The target is interleukin-6 from Macaca thibetana.

Target sequence: APVLPGEDSKDVAAPHSQPLTSSERIDKHIRYILDGISALRKETCNRSNMCESSKEALAENNLNLPKMAEKDGCFQSGFNEDTCLVKIITGLLEFEVYLEYLQNRFESSEEQARAVQMSTKALIQFLQKKAKNLDAITTPEPTTNASLLTKLQAQNQWLQDMTTHLILRSFKEFLQSSLRALRQM

Starting minibinder sequence: MDDDDRRIDELEFLIEITLEFIEFLEERVRRGDDEDRNRRIRALIREARRFAARLRRELRRAIRRRARRQ

Predicted starting complex, target first:
Amino acid sequence: APVLPGEDSKDVAAPHSQPLTSSERIDKHIRYILDGISALRKETCNRSNMCESSKEALAENNLNLPKMAEKDGCFQSGFNEDTCLVKIITGLLEFEVYLEYLQNRFESSEEQARAVQMSTKALIQFLQKKAKNLDAITTPEPTTNASLLTKLQAQNQWLQDMTTHLILRSFKEFLQSSLRALRQM
Amino acid sequence: MDDDDRRIDELEFLIEITLEFIEFLEERVRRGDDEDRNRRIRALIREARRFAARLRRELRRAIRRRARRQ
Repeated sequence: APVLPGEDSKDVAAPHSQPLTSSERIDKHIRYILDGISALRKETCNRSNMCESSKEALAENNLNLPKMAEKDGCFQSGFNEDTCLVKIITGLLEFEVYLEYLQNRFESSEEQARAVQMSTKALIQFLQKKAKNLDAITTPEPTTNASLLTKLQAQNQWLQDMTTHLILRSFKEFLQSSLRALRQM
Repeated sequence: MDDDDRRIDELEFLIEITLEFIEFLEERVRRGDDEDRNRRIRALIREARRFAARLRRELRRAIRRRARRQ
């Protein structure tokens, strides 16, 4: 049968001239945040040599950064759309205090750090509109977050550099897991 | 897609989601009756508007860079 080589170029509108579906918008939104995290990690690596370190395990144990577990329903085994979406939203809400901490940790990437923070706030709002089980979502208390920010800011410089690195790595991993799970929905 | 086109697409998208986010926040203020919460949301709206304005300036610069290359 003949191949229709011209049809794709003639009849296809430019990608950004067509409306994106809700799922495609969320996908693009998360990928944008991930690109921003990558740029921030490059500055962290260049400035502090925090690219990868075995010391990460010790510092990570002192932070309660959100992580996906099988019980959350986001993995192929045991997948549950409603449970998983609750975990994604809850985890992003828990990350907000850490993203606020990051706002003072960059010199050349201040605008990128703000973009990651603002776009994450927007993503949380859009995902909350998608969720059916909003009552299951727990929001960190403001006083708890304020106390955590104070503790993080009181760390010596070396620990603050390590904390910055661990936040970015954990957030990247959480978003990558979130993206894979959302693509299954 | 060249770097200018990619950057322009990214800025257009980020502006779009920021403006939509502002709209949601404005609706929340209209529906809310807690003045302390509304005060905090209005501050966030002002911050998001400043952010959107910065993005629009960067978008204009990117468009000018692309035009000069052509």

All structures and binding effects described here were predicted by computation, not measured in a laboratory.

## Design 1: Glu47Ile

Glu47, on the binder's second helix, formed a salt bridge with target Arg114 and touched Met118. Substituting isoleucine left predicted binding about the same. Ile47 kept the Met118 contact without the salt bridge, suggesting that this charge pair contributed little. The starting design remained the template, the best design so far and the basis for further substitutions.

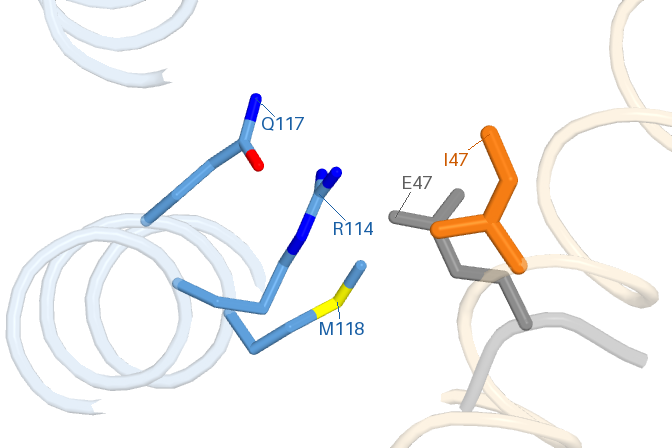
Glu47Ile beside target Arg114 and Met118, with the old side chain gray, the new one orange and target residues blue. Throughout, dashed lines are the polar contacts of just the one model drawn; the description keeps to bonds found in a majority of the models.

## Design 2: Glu10Lys

On the binder's first helix, Glu10 lay against target Tyr32, close to the negatively charged Asp35. With lysine there, predicted binding was stronger. Lys10 still touched Tyr32, so the likely benefit was relief from repulsion between two acidic side chains. Glu10Lys entered the template.

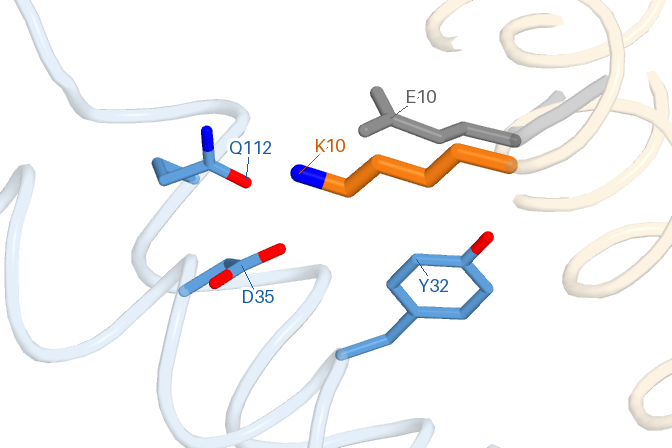
Glu10Lys near target Tyr32 and Asp35.

## Design 3: Glu16Trp, Glu20Asp, Arg28Thr

Binder Glu16 and Glu20 both formed salt bridges with target Arg25. Glu20 also touched Phe126, while binder Arg28 grazed Gln125. Computed binding went down, and the template was kept.

The binder shifted, with Trp16 against target Lys28 and Asp20 retaining Arg25 but losing Phe126. Losing one acid and shortening another may have loosened this region, although no substitution was tested alone.

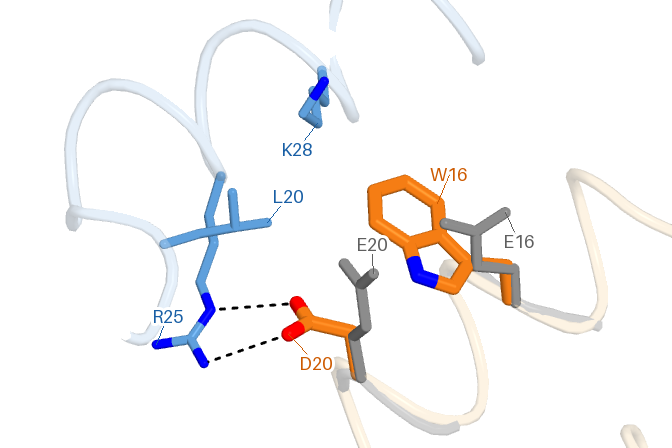
Glu20Asp and Glu16Trp near target Arg25 and Lys28, with the old binder overlaid on the new pose.

## Design 4: Lys10Tyr, Ala48Tyr, Phe51Trp

Binder Lys10 touched target Tyr32. On the second helix, Ala48 met target Met118, and Phe51 lay across Arg114, Ala115 and Met118. The three substitutions brought a large predicted loss and were dropped.

The larger side chains kept those partners, with Tyr48 adding Arg114 and Trp51 adding Glu111. However, the binder moved and lost contacts with target Phe126. The extra bulk may have disturbed how the helices sat.

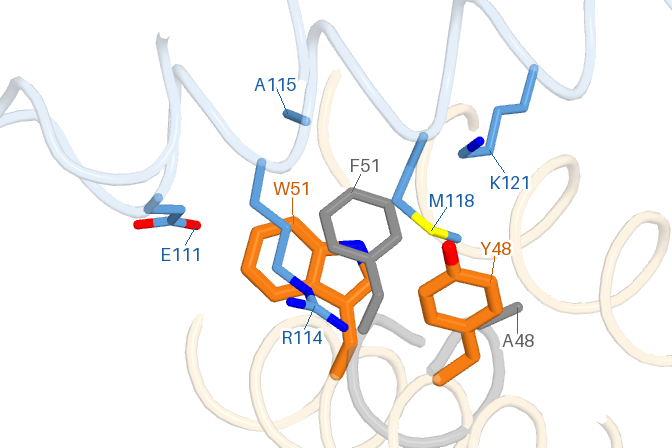
Phe51Trp and Ala48Tyr beside target Glu111, Arg114 and Met118.

## Design 5: Phe21Leu

Phe21, on the binder's first helix, rested among target Met118, Lys121, Ala122 and Gln125. Leucine made little difference to computed binding. It reached the same residues, suggesting that a smaller hydrophobic side chain could stand in for the ring. The template kept Phe21.

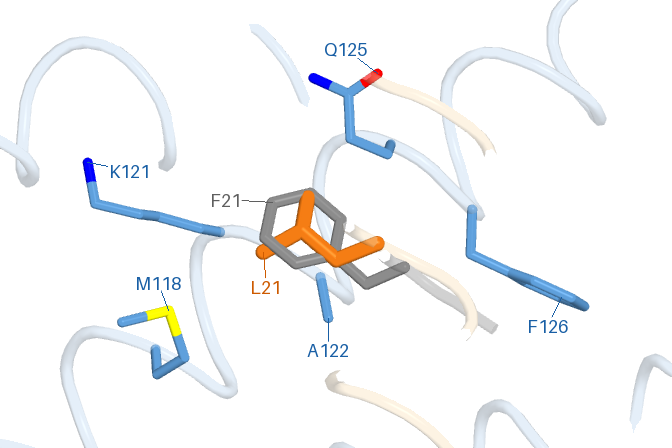
Phe21Leu among target Met118, Lys121, Ala122 and Gln125.

## Design 6: Lys10Glu, Leu14Ile, Arg61Ala

Binder Lys10 contacted target Tyr32, Leu14 only brushed Tyr32 and Ser119, and binder Arg61 had no steady partner. Predicted binding was far weaker, so the template stood.

The binder could not be placed reliably, leaving no contacts to interpret. Restoring the acid near target Asp35 probably contributed, given design 2, but may not explain the whole loss.

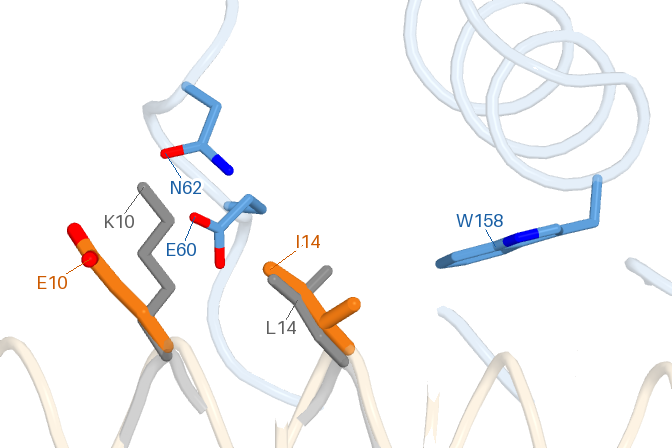
Lys10Glu and Leu14Ile with target Glu60, Asn62 and Trp158, the old binder overlaid on the new pose.

## Design 7: Phe21Leu, Arg28Asn, Asp33Gly

Binder Phe21 occupied the patch around target Ala122, Arg28 skimmed target Gln125, and Asp33, in the binder's loop, made no lasting contact. Together the substitutions were predicted to boost binding, and all three joined the template.

Leu21 touched target Lys121, Ala122 and Gln125, while Asn28 and Gly33 gained no partners, so these contacts did not explain the gain. Because Phe21Leu alone had been neutral, at least one other substitution probably mattered. Glycine, for example, can ease a tight turn.

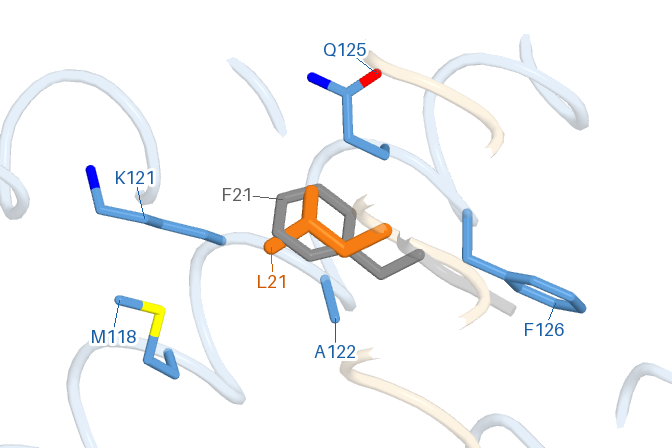
Phe21Leu beside target Lys121, Ala122 and Gln125.

## Design 8: Leu14Gly, Ile17Leu, Glu20Tyr

Along the binder's first helix, Leu14 touched target Tyr32 and Ala115, Ile17 met His29, Ser119 and Ala122, and Glu20 paired with Arg25. Computed binding held roughly level, and the template was unchanged.

Gly14 hardly reached the target, Leu17 lay against His29 and Tyr32, and Tyr20 against Phe126. Binder Glu16 took over the Arg25 salt bridge, so gains and losses may have balanced.

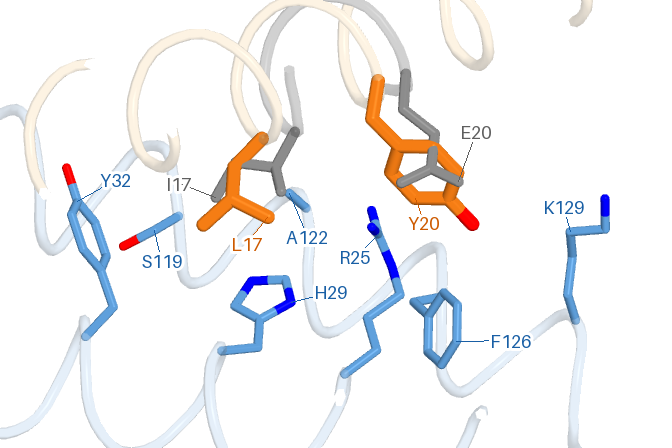
Ile17Leu and Glu20Tyr near target Arg25, His29, Tyr32 and Phe126.

## Design 9: Lys10Ala, Leu14Gly, Glu58Met

Binder Lys10 and Leu14 both leaned on target Tyr32, while Glu58, on the second helix, grazed target Glu111. This combination was expected to hurt binding badly and was discarded.

Ala10 and Gly14 scarcely reached Tyr32, and Met58 remained marginal. Since Gly14 had been tolerated in design 8, trimming both neighbours of Tyr32 without compensation was a plausible, unproven cause.

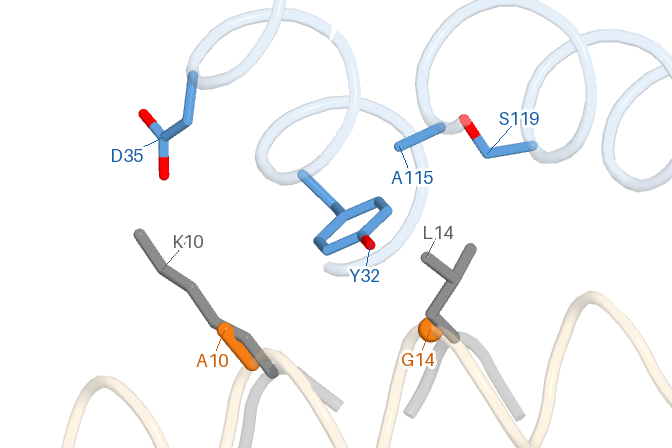
Leu14Gly and Lys10Ala near target Tyr32, Asp35 and Ala115.

## Design 10: Leu14Phe, Leu21Tyr, Phe51Leu

In the template, Leu14 met target Tyr32 and Ala115, Leu21 met Lys121, Ala122 and Gln125, and Phe51 covered Arg114, Ala115 and Met118. Computed binding went down sharply, and none of the substitutions was kept.

In a shifted pose, Phe14 reached target His29, Tyr32 and Ser119, Tyr21 added Met118, and Leu51 lost Arg114. Either crowding along the first helix or loss of the ring at position 51 could have been responsible.

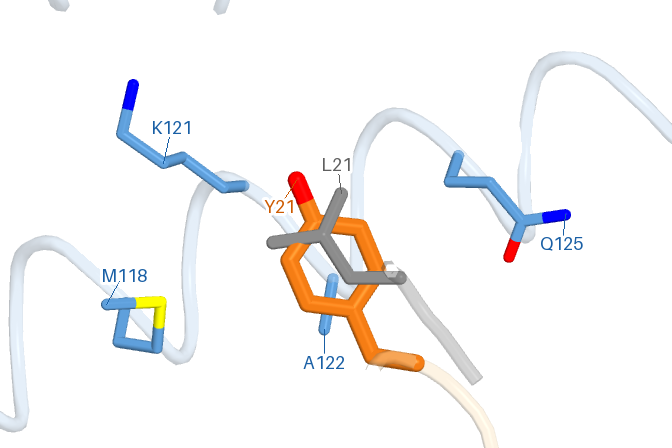
Leu21Tyr among target Met118, Lys121, Ala122 and Gln125.

## Design 11: Ile17Leu

Binder Ile17 sat against target His29, Ser119 and Ala122. On its own, leucine was predicted to diminish binding greatly, so the template retained isoleucine.

Leu17 touched only target Tyr32, and the binder shifted. Isoleucine branches closer to the backbone than leucine, and that shape apparently fitted better here. The same substitution had been tolerated in design 8, suggesting that its cost depended on positions 14 and 20.

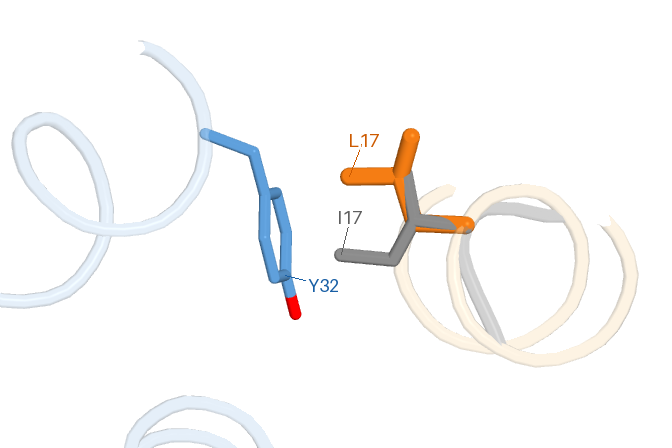
Ile17Leu beside target Tyr32, with the old binder overlaid on the new pose.

## Design 12: Leu14Gly, Phe24Ser, Leu44Thr

Binder Leu14 contacted target Tyr32 and Ala115, Phe24 lay against Gln125 and Lys129, and Leu44, on the second helix, touched Lys121. The result was a predicted gain, and this design became the template.

Ser24 kept the Gln125 contact and hydrogen-bonded to Lys129, while Thr44 still touched Lys121. Gly14 made little contact, but binder Ile17 now reached Tyr32, and Asn28 hydrogen-bonded to Gln125. Small polar groups may have suited these lysines and glutamine better than hydrophobic ones, though no single substitution could be credited.

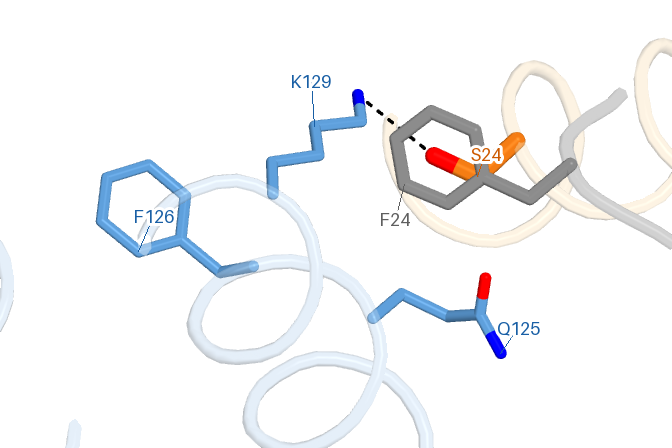
Phe24Ser beside target Gln125, Phe126 and Lys129.

## Design 13: Leu21Phe, Arg60Tyr, Arg66Trp

Binder Leu21 touched target Lys121 and Ala122, whereas Arg60 and Arg66, late in the second helix, had no stable partners. Predicted binding was essentially unchanged, and the template stayed.

Phe21 added target Met118 and Gln125, and Trp66 reached Pro2, Leu4 and Pro5 at the target's N-terminus. Losses elsewhere, including binder Asn28's hydrogen bond, may have offset these additions.

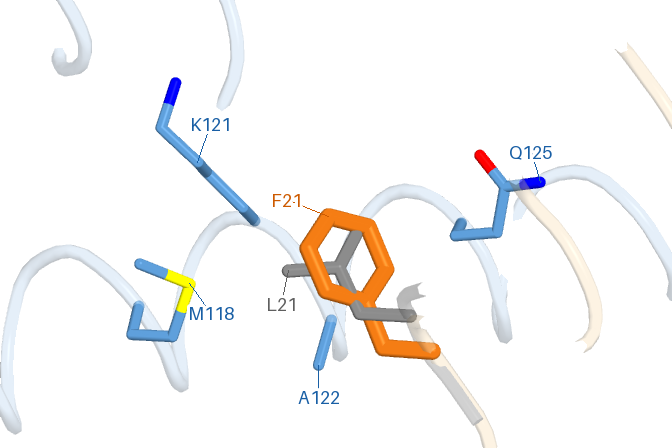
Leu21Phe among target Met118, Lys121, Ala122 and Gln125.

## Design 14: Lys10Gly, Gly14Ala, Arg31Asp

In this template, Lys10 touched target Tyr32 and formed a salt bridge with Asp35. Binder Gly14 brushed Tyr32, and Arg31 had no steady contact. Neither a clear gain nor a clear loss was predicted, and the substitutions were not adopted.

The binder took a different pose, with Gly10 just reaching target Lys28 and Ala14 grazing His29. The result therefore said little about Lys10's value in the template's arrangement.

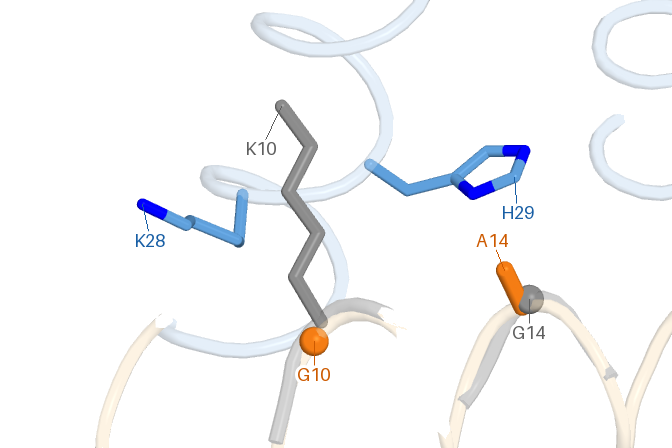
Lys10Gly and Gly14Ala near target Lys28 and His29, with the old binder overlaid on the new pose.

## What the predictions favored

Design 12 was the best overall, with far stronger predicted binding than the start. It carried Glu10Lys, Leu14Gly, Phe21Leu, Phe24Ser, Arg28Asn, Asp33Gly and Leu44Thr.

Final sequence: MDDDDRRIDKLEFGIEITLELIESLEENVRRGGDEDRNRRIRATIREARRFAARLRRELRRAIRRRARRQ

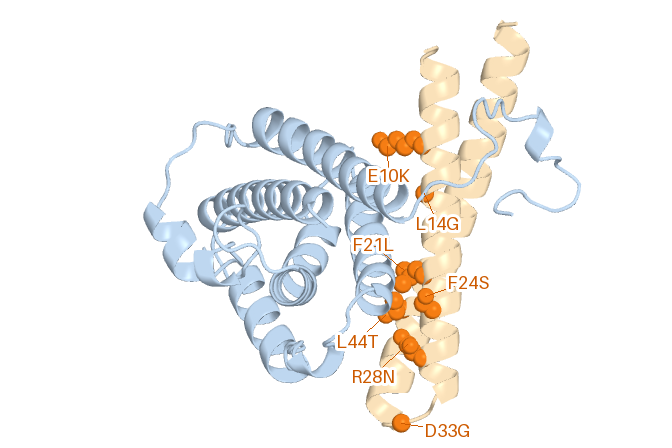
The final complex, with the target pale blue, the binder pale orange and side chains differing from the start as orange spheres.

The predictions favored a binder with a closely fitted hydrophobic centre. Phe13 lay across target Arg25, Lys28, His29 and Tyr32, Ile17 met His29, Tyr32 and Ser119, and Phe51 covered Arg114, Ala115 and Met118. Binder position 21 accepted either leucine or phenylalanine against target Lys121 and Ala122.

Around that centre, the favored design matched charges, pairing binder Asp9, Lys10 and Glu20 with target Lys28, Asp35 and Arg25, respectively, and binder Arg54 with Glu111. Its small polar residues Ser24, Asn28 and Thr44 faced target Lys129, Gln125 and Lys121.

The predictions argued against an acid at binder position 10 and against leucine at 17 without accompanying changes. More tentatively, because the substitutions came in groups, they disfavored adding several bulky aromatics within the interface or stripping away the side chains around target Tyr32.